The target was a cysteine methyltransferase from Pseudomonadota: MSAKSPEDRILAAIRAIPHGQVAGYGEVAHRAGLPGRARLAARILSQNDDPALPWHRVLRSDGRIAFPQGSKAFREQSQRLRAEGVKVENGRVKRPRKADDLDAALWGPGAR

The starting binder was an antibody Fv, with heavy (HC) and light (LC) variable domains: VH: QVQLQESGPGLVKPSQTLSLTCSFSGFSLSDYSAAVGWIRQPSGKGLEWLAYITFKDYKQYNPSLKSRLTISKDTSKNQVSLKITSVTAADTAVYFCARLVPNLFAYWGQGTLVTVSS VL: DIQMTQSTSSLSASVGDRVTITCRASQRIYLTLAWYQQKPGKAVKLLIYYADKLASGVPSRFSGSGSGTDYTLTISSLQQEDFATYFCQQYLNDTYTFGQGTKLEIK

Folding the sequences together gives this model.
């Protein structure tokens, strides 16, 4: 039996996001070998039961927290990100263009 | 093109502090998610990760060596430095620096030999 | 600390052979496993990431597999340029450990 399901790959890509860094749902999917599967990544993350998963490091592609502003989940994600030194302003983490360039050598053009 | 080059003293006496510098081009530690790490290889042995430093000055060390290691960066010079205090013969190795993307040592320098000998 | 074990330190094979190198983690690492190639006089090269994804420019004769604690690197048809030492690395968290290496010797 293969443990290489799309779920396992998405979870591996999320677990690999370093402390103090973030990734968009599309970037997670691309790093997992599933380019274009951002909605799948979001679904898998929403169904996650593992409290050790660094779910707080995953954002929308525009750098916004996906939870409604004012919600408990929004506040928790913001707090966890700030505890890791991530600057969160108006529900957004600003991400420079060069982050995509750093990924290109390994993942190719799908990382955009 | 990403290039990294290590420089070090070649020979260090026991109990002294070993200082290494990684000079790199083709990226900057001001770039988002940029990170540089150090790995060493004793003669005829495997690879041992030592430390990394990120664009945000986040640092992580190999837990077994943490008390002896200090990593730092000079972003304007495109340099990362590593110090290892109180060296012994066990610290004799080839020392590599490498760019992480993000947890993967994607680009390596050629390595520099450091010998700890009286 | 997650220990990575490559039980075979040296392996001899001929050009054209299929070669398998193994790596075991002391705990589950959830596919956060990479393979590296070290050749004398050359910079170390990343081959495989996320257990089975080829890095850019790596020949297709290289493949990775595994899950849980047990991972493998396979070279489907060994070439003379594949003489090297191969290391696995875990990257589950932000502390990294390598296997001891497997030296592949071509007869």
């Amino acid at each position: 039996m293969s443990a290489k399901s799309p779920e396992d790959r998405i979870l591996a890509a999320i677990r690999a996001i370093p402390h103090g860094q973030v990734a968009g749902y599309g970037e997670v999917a691309h790093r997992a070998g599933l380019p274009g599967r951002a909605r799948l990544a979001a679904r898998i993350l929403s169904q996650n039961d593992d409290p050790a998963l660094p779910w707080h490091r995953v954002l929308r592609s525009d750098g916004r927290i996906a939870f409604p502003q004012g919600s408990k989940a929004f506040r928790e994600q913001s707090q966890r990100l700030r505890a890791e030194g991530v600057k969160v302003e108006n529900g957004r983490v600003k991400r420079p263009r060069k982050a995509d360039d750093l990924d290109a050598a390994l993942w190719g053009p799908g990382a955009r | 093109q990403v290039q990294l080059q290590e420089s070090g003293p070649g020979l260090v006496k026991p109990s002294q502090t070993l200082s290494l510098t990684c000079s790199f081009s083709g990226f900057s530690l001001s770039d988002y998610s940029a990170a540089v790490g150090w790995i060493r290889q004793p003669s005829g042995k495997g690879l041992e990760w030592l430390a990394y430093i990120t664009f945000k000055d986040y640092k992580q060390y190999n837990p077994s060596l943490k008390s002896r290691l200090t990593i730092s960066k000079d972003t304007s010079k495109n340099q990362v430095s590593l110090k290892i205090t109180s060296v012994t013969a066990a610290d004799t190795a080839v020392y590599f620096c490498a760019r992480l993307v993000p947890n993967l040592f994607a680009y390596w320098g050629q390595g520099t030999l450091v010998t700890v000998s009286s | 600390d997650i220990q990575m074990t490559q039980s075979t330190s040296s392996l001899s094979a001929s050009v054209g052979d299929r070669v398998t190198i193994t790596c075991r983690a002391s705990q589950r690492i959830y596919l956060t496993l990479a393979w590296y190639q070290q050749k004398p006089g050359k910079a170390v090269k990343l081959l495989i990431y996320y257990a089975d994804k080829l890095a850019s420019g790596v020949p297709s004769r290289f493949s990775g597999s595994g899950s849980g604690t047990d991972y493998t690197l396979t070279i489907s048809s060994l070439q003379q340029e594949d003489f090297a030492t191969y290391f696995c690395q875990q990257y589950l968290n932000d502390t990294y450990t390598f296997g001891q290496g497997t030296k592949l010797e071509i007869k």

Residues are numbered sequentially along each chain, not by an antibody scheme, and binder residues always carry HC or LC. Every structure and binding change here was predicted by computation, and none was observed in an experiment.

The site combined several target helices with a loop that included Pro18 to Val22. The HC lay against that loop and reached the hydrophobic target residues Leu102, Leu106 and Trp107. The LC covered the target's small Ala12, Ala13 and Ala16 and the basic Lys4, Arg9, Arg15 and Arg31 around them. Each design was compared with its parent, the best design up to that point.

## Design 1: HC K56F and LC Y30D

HC Lys56 grazed target Gly85, while LC Tyr30 rested on target Arg15. The double variant lost predicted affinity and was set aside.

No reliable pose emerged. Aspartate might seem a natural partner for arginine, but it gives up the broad face of a ring. Either substitution could have caused the loss.

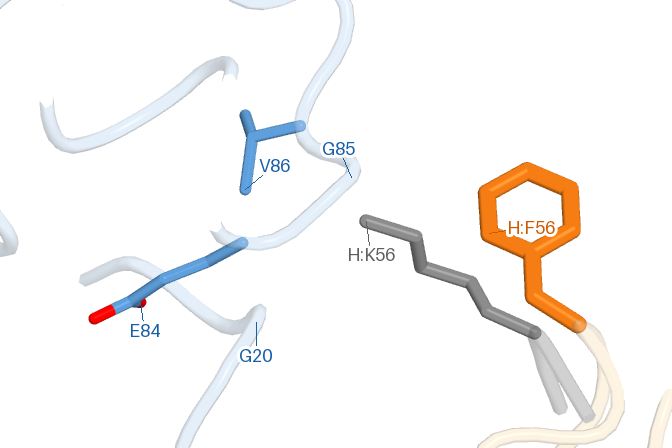
HC K56F is laid onto the parent's pose near target Glu84, Gly85 and Val86, with the old side chain gray, the new one orange and target residues blue. Here and below, any dashes link polar atoms that lie close in one sampled model; some don't hold up in repeat predictions, and the text doesn't count them.

## Design 2: HC S33G and LC K53R

HC Ser33 brushed target Gln21 and Leu102, and LC Lys53 sat near the similarly charged target Arg9. Together, the substitutions were predicted to make a tighter binder, which became the parent.

LC Arg53 remained near target Arg9 but added a hydrogen bond to the backbone of target Arg31, perhaps through its longer reach. HC Gly33 kept a faint contact with target Gln21. Elsewhere, HC Arg99 left target Leu102, and HC Asn103 lost its bond to target Ala16. Neither substitution could be credited alone.

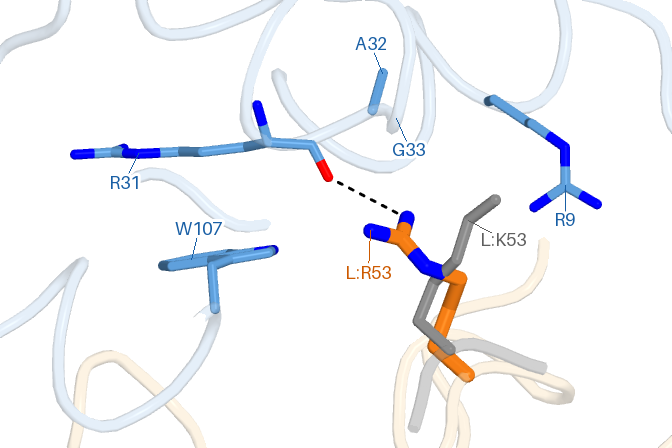
LC K53R is shown with target Arg9, Arg31 and Trp107.

## Design 3: LC L31G

LC Leu31, in CDR-L1, lay against target Lys4, Asp8 and Ala12. Versus the parent, L31G bound far worse in the model.

The complex could not be placed with confidence. Glycine probably removed useful packing against the helix and may also have loosened the binder's loop.

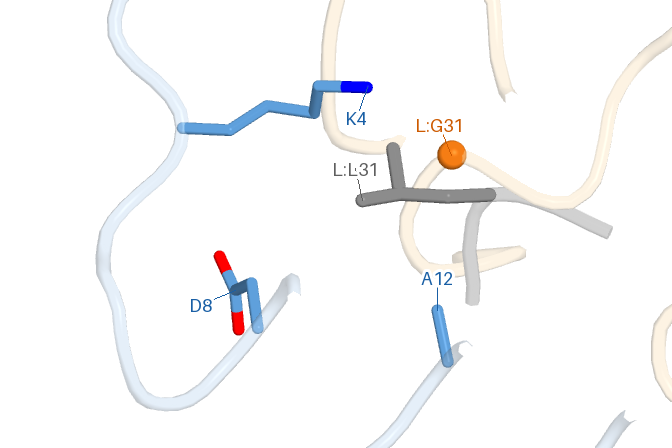
LC L31G is shown with target Lys4, Asp8 and Ala12.

## Design 4: HC Y58N

Consider Y58N in CDR-H2, where HC Tyr58 leaned on target His19. It worsened predicted binding.

HC Asn58 made no lasting contact with the target, probably because its short amide could not cover the histidine as the ring had.

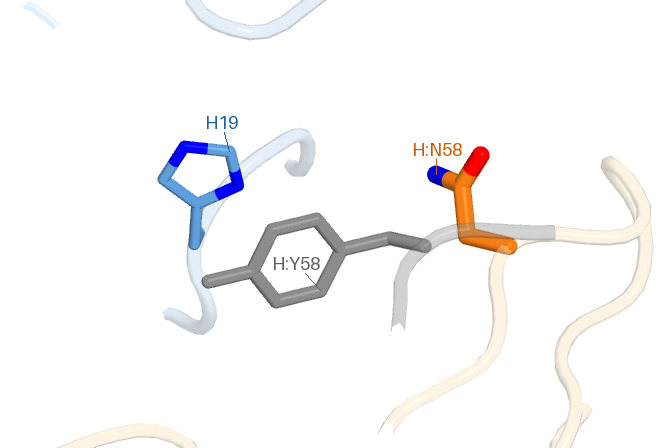
HC Y58N is shown with target His19.

## Design 5: HC D31F and HC Y32R

In CDR-H1, HC Asp31 had no steady partner, whereas HC Tyr32 touched target Gln21 and Pro96 and hydrogen-bonded to the target's Val22 backbone. The variant roughly kept its predicted affinity, and the parent stayed.

HC Phe31 met target Lys98 and Asp100. HC Arg32 formed a salt bridge with target Glu27 and lay against target Pro96 and the like-charged Arg95. These contacts, with added packing by HC Phe55 and HC Arg99, may have offset the repulsion and the lost hydrogen bond.

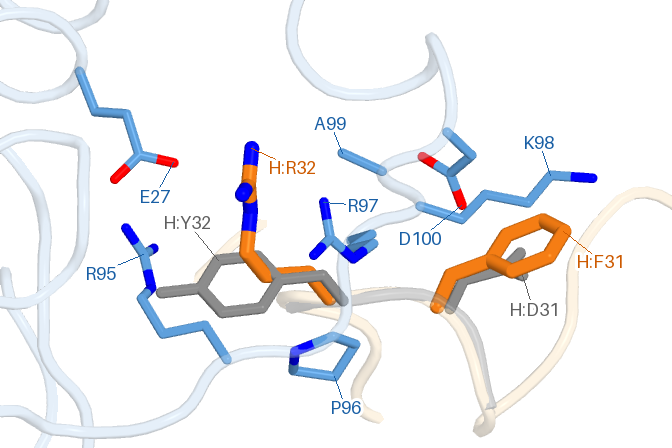
HC Y32R and HC D31F are shown near target Glu27, Arg95, Lys98 and Asp100, with the old binder laid onto the new pose.

## Design 6: LC R53A

LC Arg53, in CDR-L2, bonded to the target's Arg31 backbone and sat near target Arg9. R53A was predicted to make a much looser binder than the parent.

No dependable pose was found. Alanine removed the like charge, so the long side chain and its hydrogen bond were apparently worth more than any repulsion cost.

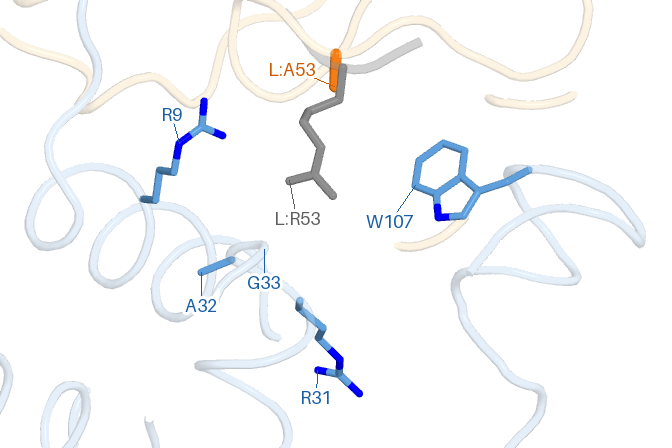
LC R53A is shown with target Arg9, Arg31 and Ala32.

## Design 7: HC G33Y and HC Y58L

HC Gly33 skimmed target Gln21, and HC Tyr58 covered target His19. Versus the parent, this design was computed to bind about equally well and was not kept.

HC Tyr33 packed against target Gln21 and hydrogen-bonded to target Arg95 and the Val22 backbone. However, HC Tyr32 lost its own bond to that backbone, HC Phe55 left target Gln21, and HC Leu58 scarcely reached target His19. The new tyrosine seemed partly to take over its neighbors' contacts.

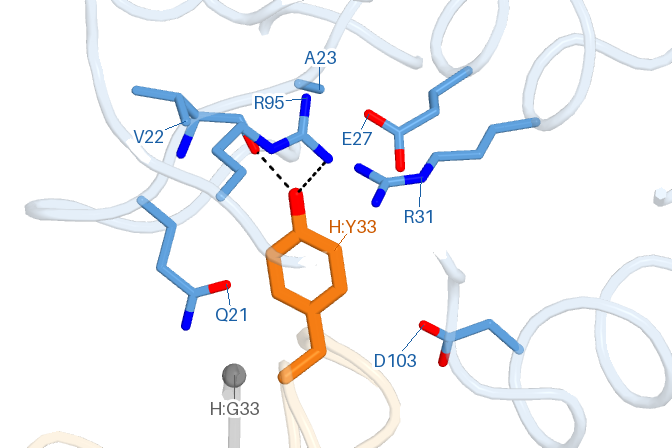
HC G33Y is shown with target Gln21, Val22 and Arg95.

## Design 8: HC Y58S and LC R53M

This pair replaced the HC ring on target His19 and the LC arginine bonded to target Arg31. It worsened predicted binding.

The pose was uncertain, but serine is short and methionine's side chain cannot donate a hydrogen bond, so both may have contributed. The loss was milder than with LC R53A, hinting that length itself had some value there.

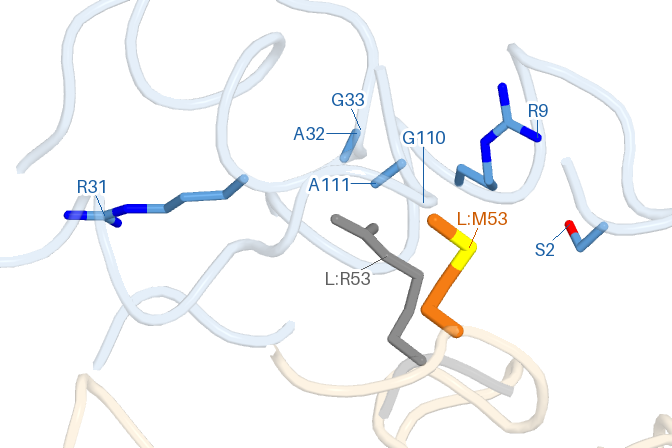
LC R53M is shown with target Arg9, Arg31 and Gly33.

## Design 9: HC T54D

HC Thr54, in CDR-H2, had no consistent target contact. The T54D variant gained predicted affinity and became the parent.

HC Asp54 only grazed target His19. Elsewhere, HC Lys56 gained a hydrogen bond to the target's Gly85 backbone, and LC Asp94 a salt bridge with target Arg57. The benefit was probably indirect, perhaps through a shift in how the loop sat.

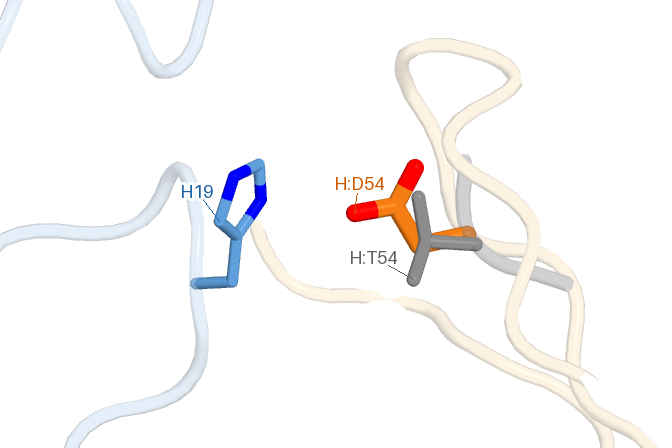
HC T54D is shown with target His19.

## Design 10: HC Y32Q and LC Y30D

HC Tyr32 touched target Gln21, Arg95 and Pro96 and bonded to the Val22 backbone, while LC Tyr30 lay on target Arg15. Replacing both was predicted to make a far looser binder.

No trustworthy pose resulted. Losing a ring from each chain plausibly stripped away too much packing, though their shares could not be separated.

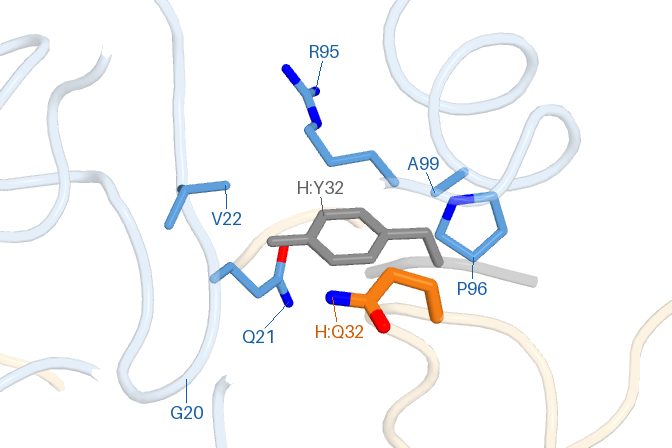
HC Y32Q is shown with target Gln21, Val22, Arg95 and Pro96.

## Design 11: LC T32Y

LC Thr32, in CDR-L1, lightly touched target Ala12 and Arg15. Versus the parent, T32Y bound far worse in the prediction.

Its contacts could not be established. The ring may have been too bulky so near the helix, since a light contact need not mean spare room.

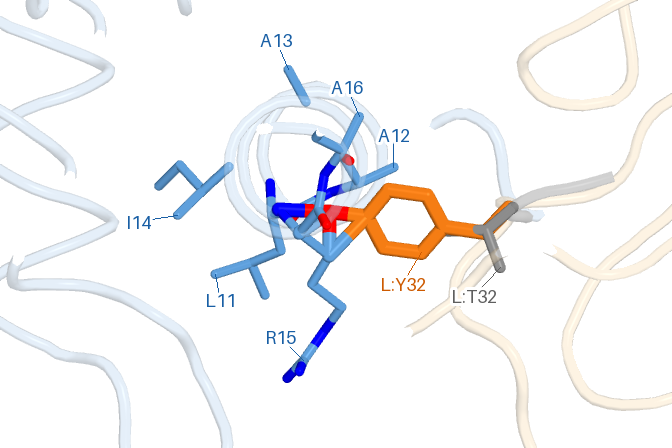
LC T32Y is shown with target Ala12, Arg15 and Ala16.

## Design 12: LC D52Q

Consider D52Q in CDR-L2, where LC Asp52 formed salt bridges with target Lys4 and Arg9. It weakened modelled binding.

LC Gln52 still touched target Lys4 and bonded to the target's Ala3 backbone, but the salt bridges disappeared, along with other LC contacts to target Lys4, Ala12 and Arg15. A neutral amide apparently could not replace a negative charge beside this basic patch.

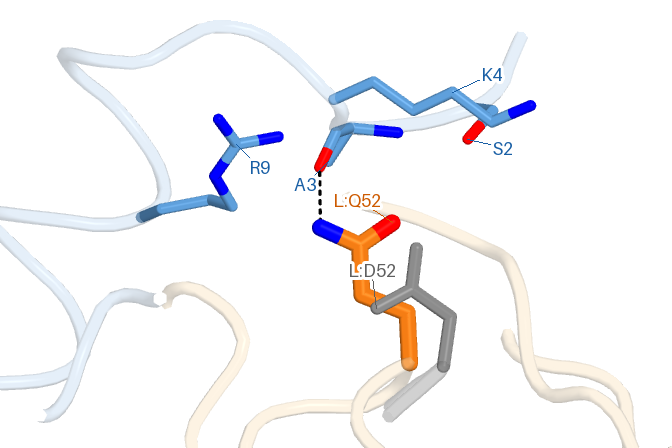
LC D52Q is shown with target Ala3, Lys4 and Arg9.

## Design 13: LC Y50K

LC Tyr50, also in CDR-L2, rested on target Ala12. The Y50K variant suffered a large loss of predicted affinity.

The model settled on no clear pose. Lysine likely covered the alanine surface poorly while bringing positive charge toward target Arg9 and Arg31.

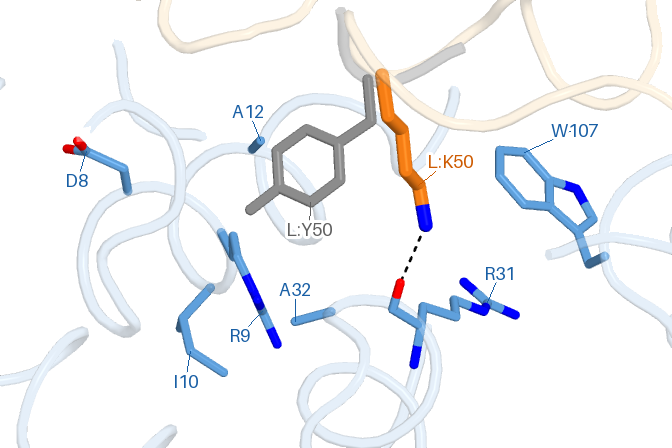
LC Y50K is shown with target Arg9, Ala12 and Arg31.

## Design 14: HC D31R

In this parent, HC Asp31 lay against target Ala99. D31R was predicted to make the binder neither tighter nor looser, and was not kept.

HC Arg31 merely brushed target Asp100. Tolerance of a charge reversal suggested a peripheral position.

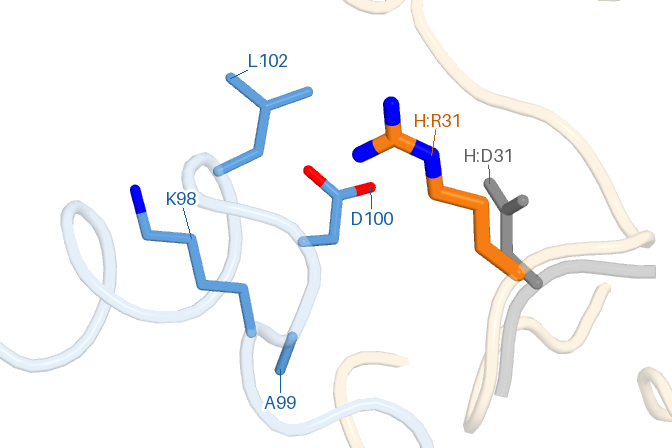
HC D31R is shown with target Lys98, Ala99 and Asp100.

## Design 15: LC S56D

LC Ser56, in CDR-L2, made glancing contact with target Ala105. Versus the parent, S56D was expected to bind about equally well, and the parent stayed.

LC Asp56 skimmed target Gly108 and Pro109, where its charge apparently found no partner.

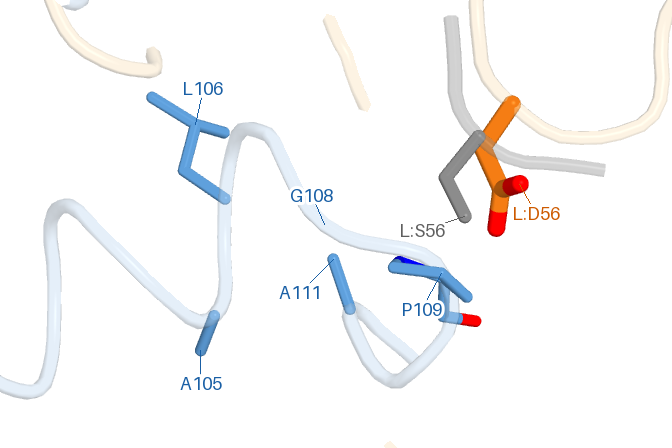
LC S56D is shown with target Ala105, Gly108 and Pro109.

## Design 16: LC L92E

Consider L92E in CDR-L3, where LC Leu92 packed against target Arg15. It left predicted binding about the same and was not carried forward.

LC Glu92 formed a salt bridge with that arginine, while LC Tyr50 lost contact with target Ala12. The bridge may only have repaid the lost packing and the cost of pulling water off the charges.

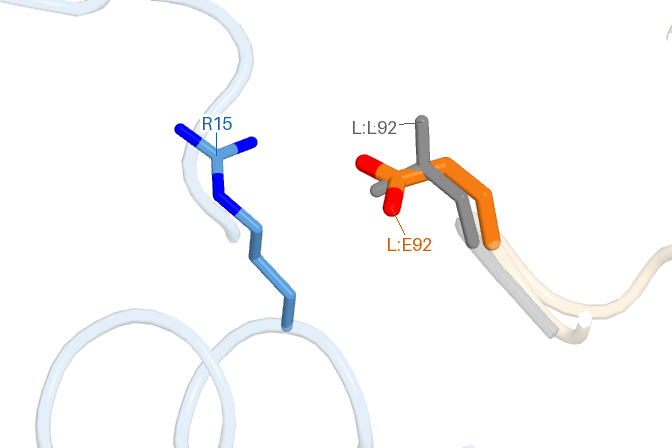
LC L92E is shown with target Arg15.

## Design 17: HC P102L

HC Pro102, in CDR-H3, touched target Pro18 and Trp107. The P102L variant gained greatly in predicted affinity and became the parent.

HC Leu102 nestled among target Pro18, Arg31, Leu102 and Leu106, probably filling this largely hydrophobic space better than proline. HC Tyr32 gained target Ala99, LC Thr32 packed against target Arg15, and LC Arg53 recovered a bond to target Arg31 that had lapsed. Some LC packing on target Ala12, Arg15 and Ala16 was lost.

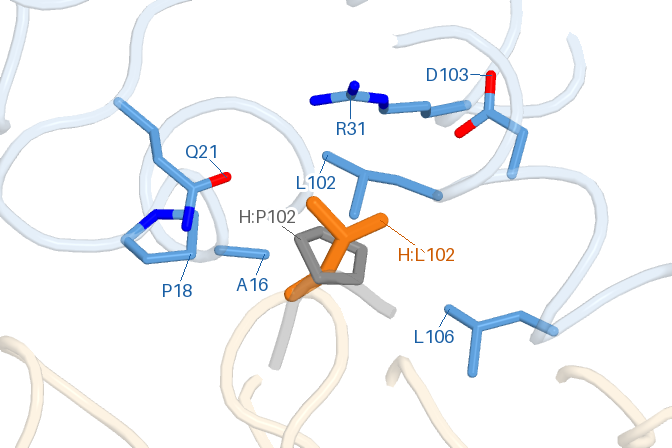
HC P102L is shown with target Pro18, Arg31, Leu102 and Leu106.

## Design 18: HC Y32I and HC N103S

HC Tyr32 contacted target Gln21, Arg95, Pro96, Ala99 and Leu102 and bonded to the Val22 backbone. HC Asn103 touched target Pro18 and bonded to the target's Ala16 backbone. Replacing both sharply worsened predicted binding.

HC Ile32 retained only target Pro96. HC Ser103 kept the backbone bond, but both it and HC Leu102 lost target Pro18. The missing tyrosine was a plausible cause, although thinner CDR-H3 packing could also have mattered.

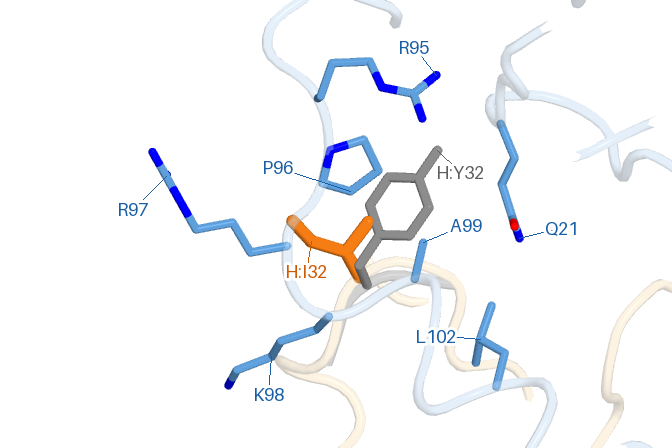
HC Y32I is shown with target Gln21, Arg95, Pro96 and Ala99.

## The best design and what the target favored

Design 17 was the best overall, with far better predicted binding than the start. It carried HC S33G, HC T54D, HC P102L and LC K53R.

Its sequence was: VH: QVQLQESGPGLVKPSQTLSLTCSFSGFSLSDYGAAVGWIRQPSGKGLEWLAYIDFKDYKQYNPSLKSRLTISKDTSKNQVSLKITSVTAADTAVYFCARLVLNLFAYWGQGTLVTVSS VL: DIQMTQSTSSLSASVGDRVTITCRASQRIYLTLAWYQQKPGKAVKLLIYYADRLASGVPSRFSGSGSGTDYTLTISSLQQEDFATYFCQQYLNDTYTFGQGTKLEIK

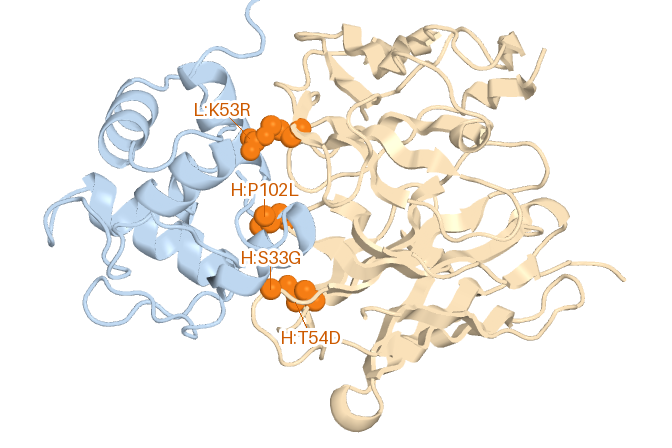
The whole final complex is shown with the target pale blue, the binder pale orange and the side chains that differ from the start as orange spheres.

On the HC, the predictions favored leucine at position 102, reaching target Pro18, Leu102 and Leu106, and tyrosine at HC 58 over target His19. Aspartate at HC 54 helped, apparently indirectly. Tyrosine seemed well suited to HC 32, combining broad packing with a backbone hydrogen bond, although it was never changed alone and arginine was tolerated alongside HC D31F.

On the LC, they favored leucine at 31 and tyrosine at 50 against the target's alanine-rich helix, a small residue at LC 32, and an acid at LC 52 facing target Lys4 and Arg9. Arginine suited LC 53, where it could reach the target's Arg31 backbone despite a like charge nearby.

The predictions argued against trimming these packing side chains, crowding LC 32, neutralizing LC 52 or placing lysine at LC 50, and both designs containing LC Y30D lost ground. New charges at HC 31, LC 56 and LC 92 brought no predicted gain, even when a salt bridge formed.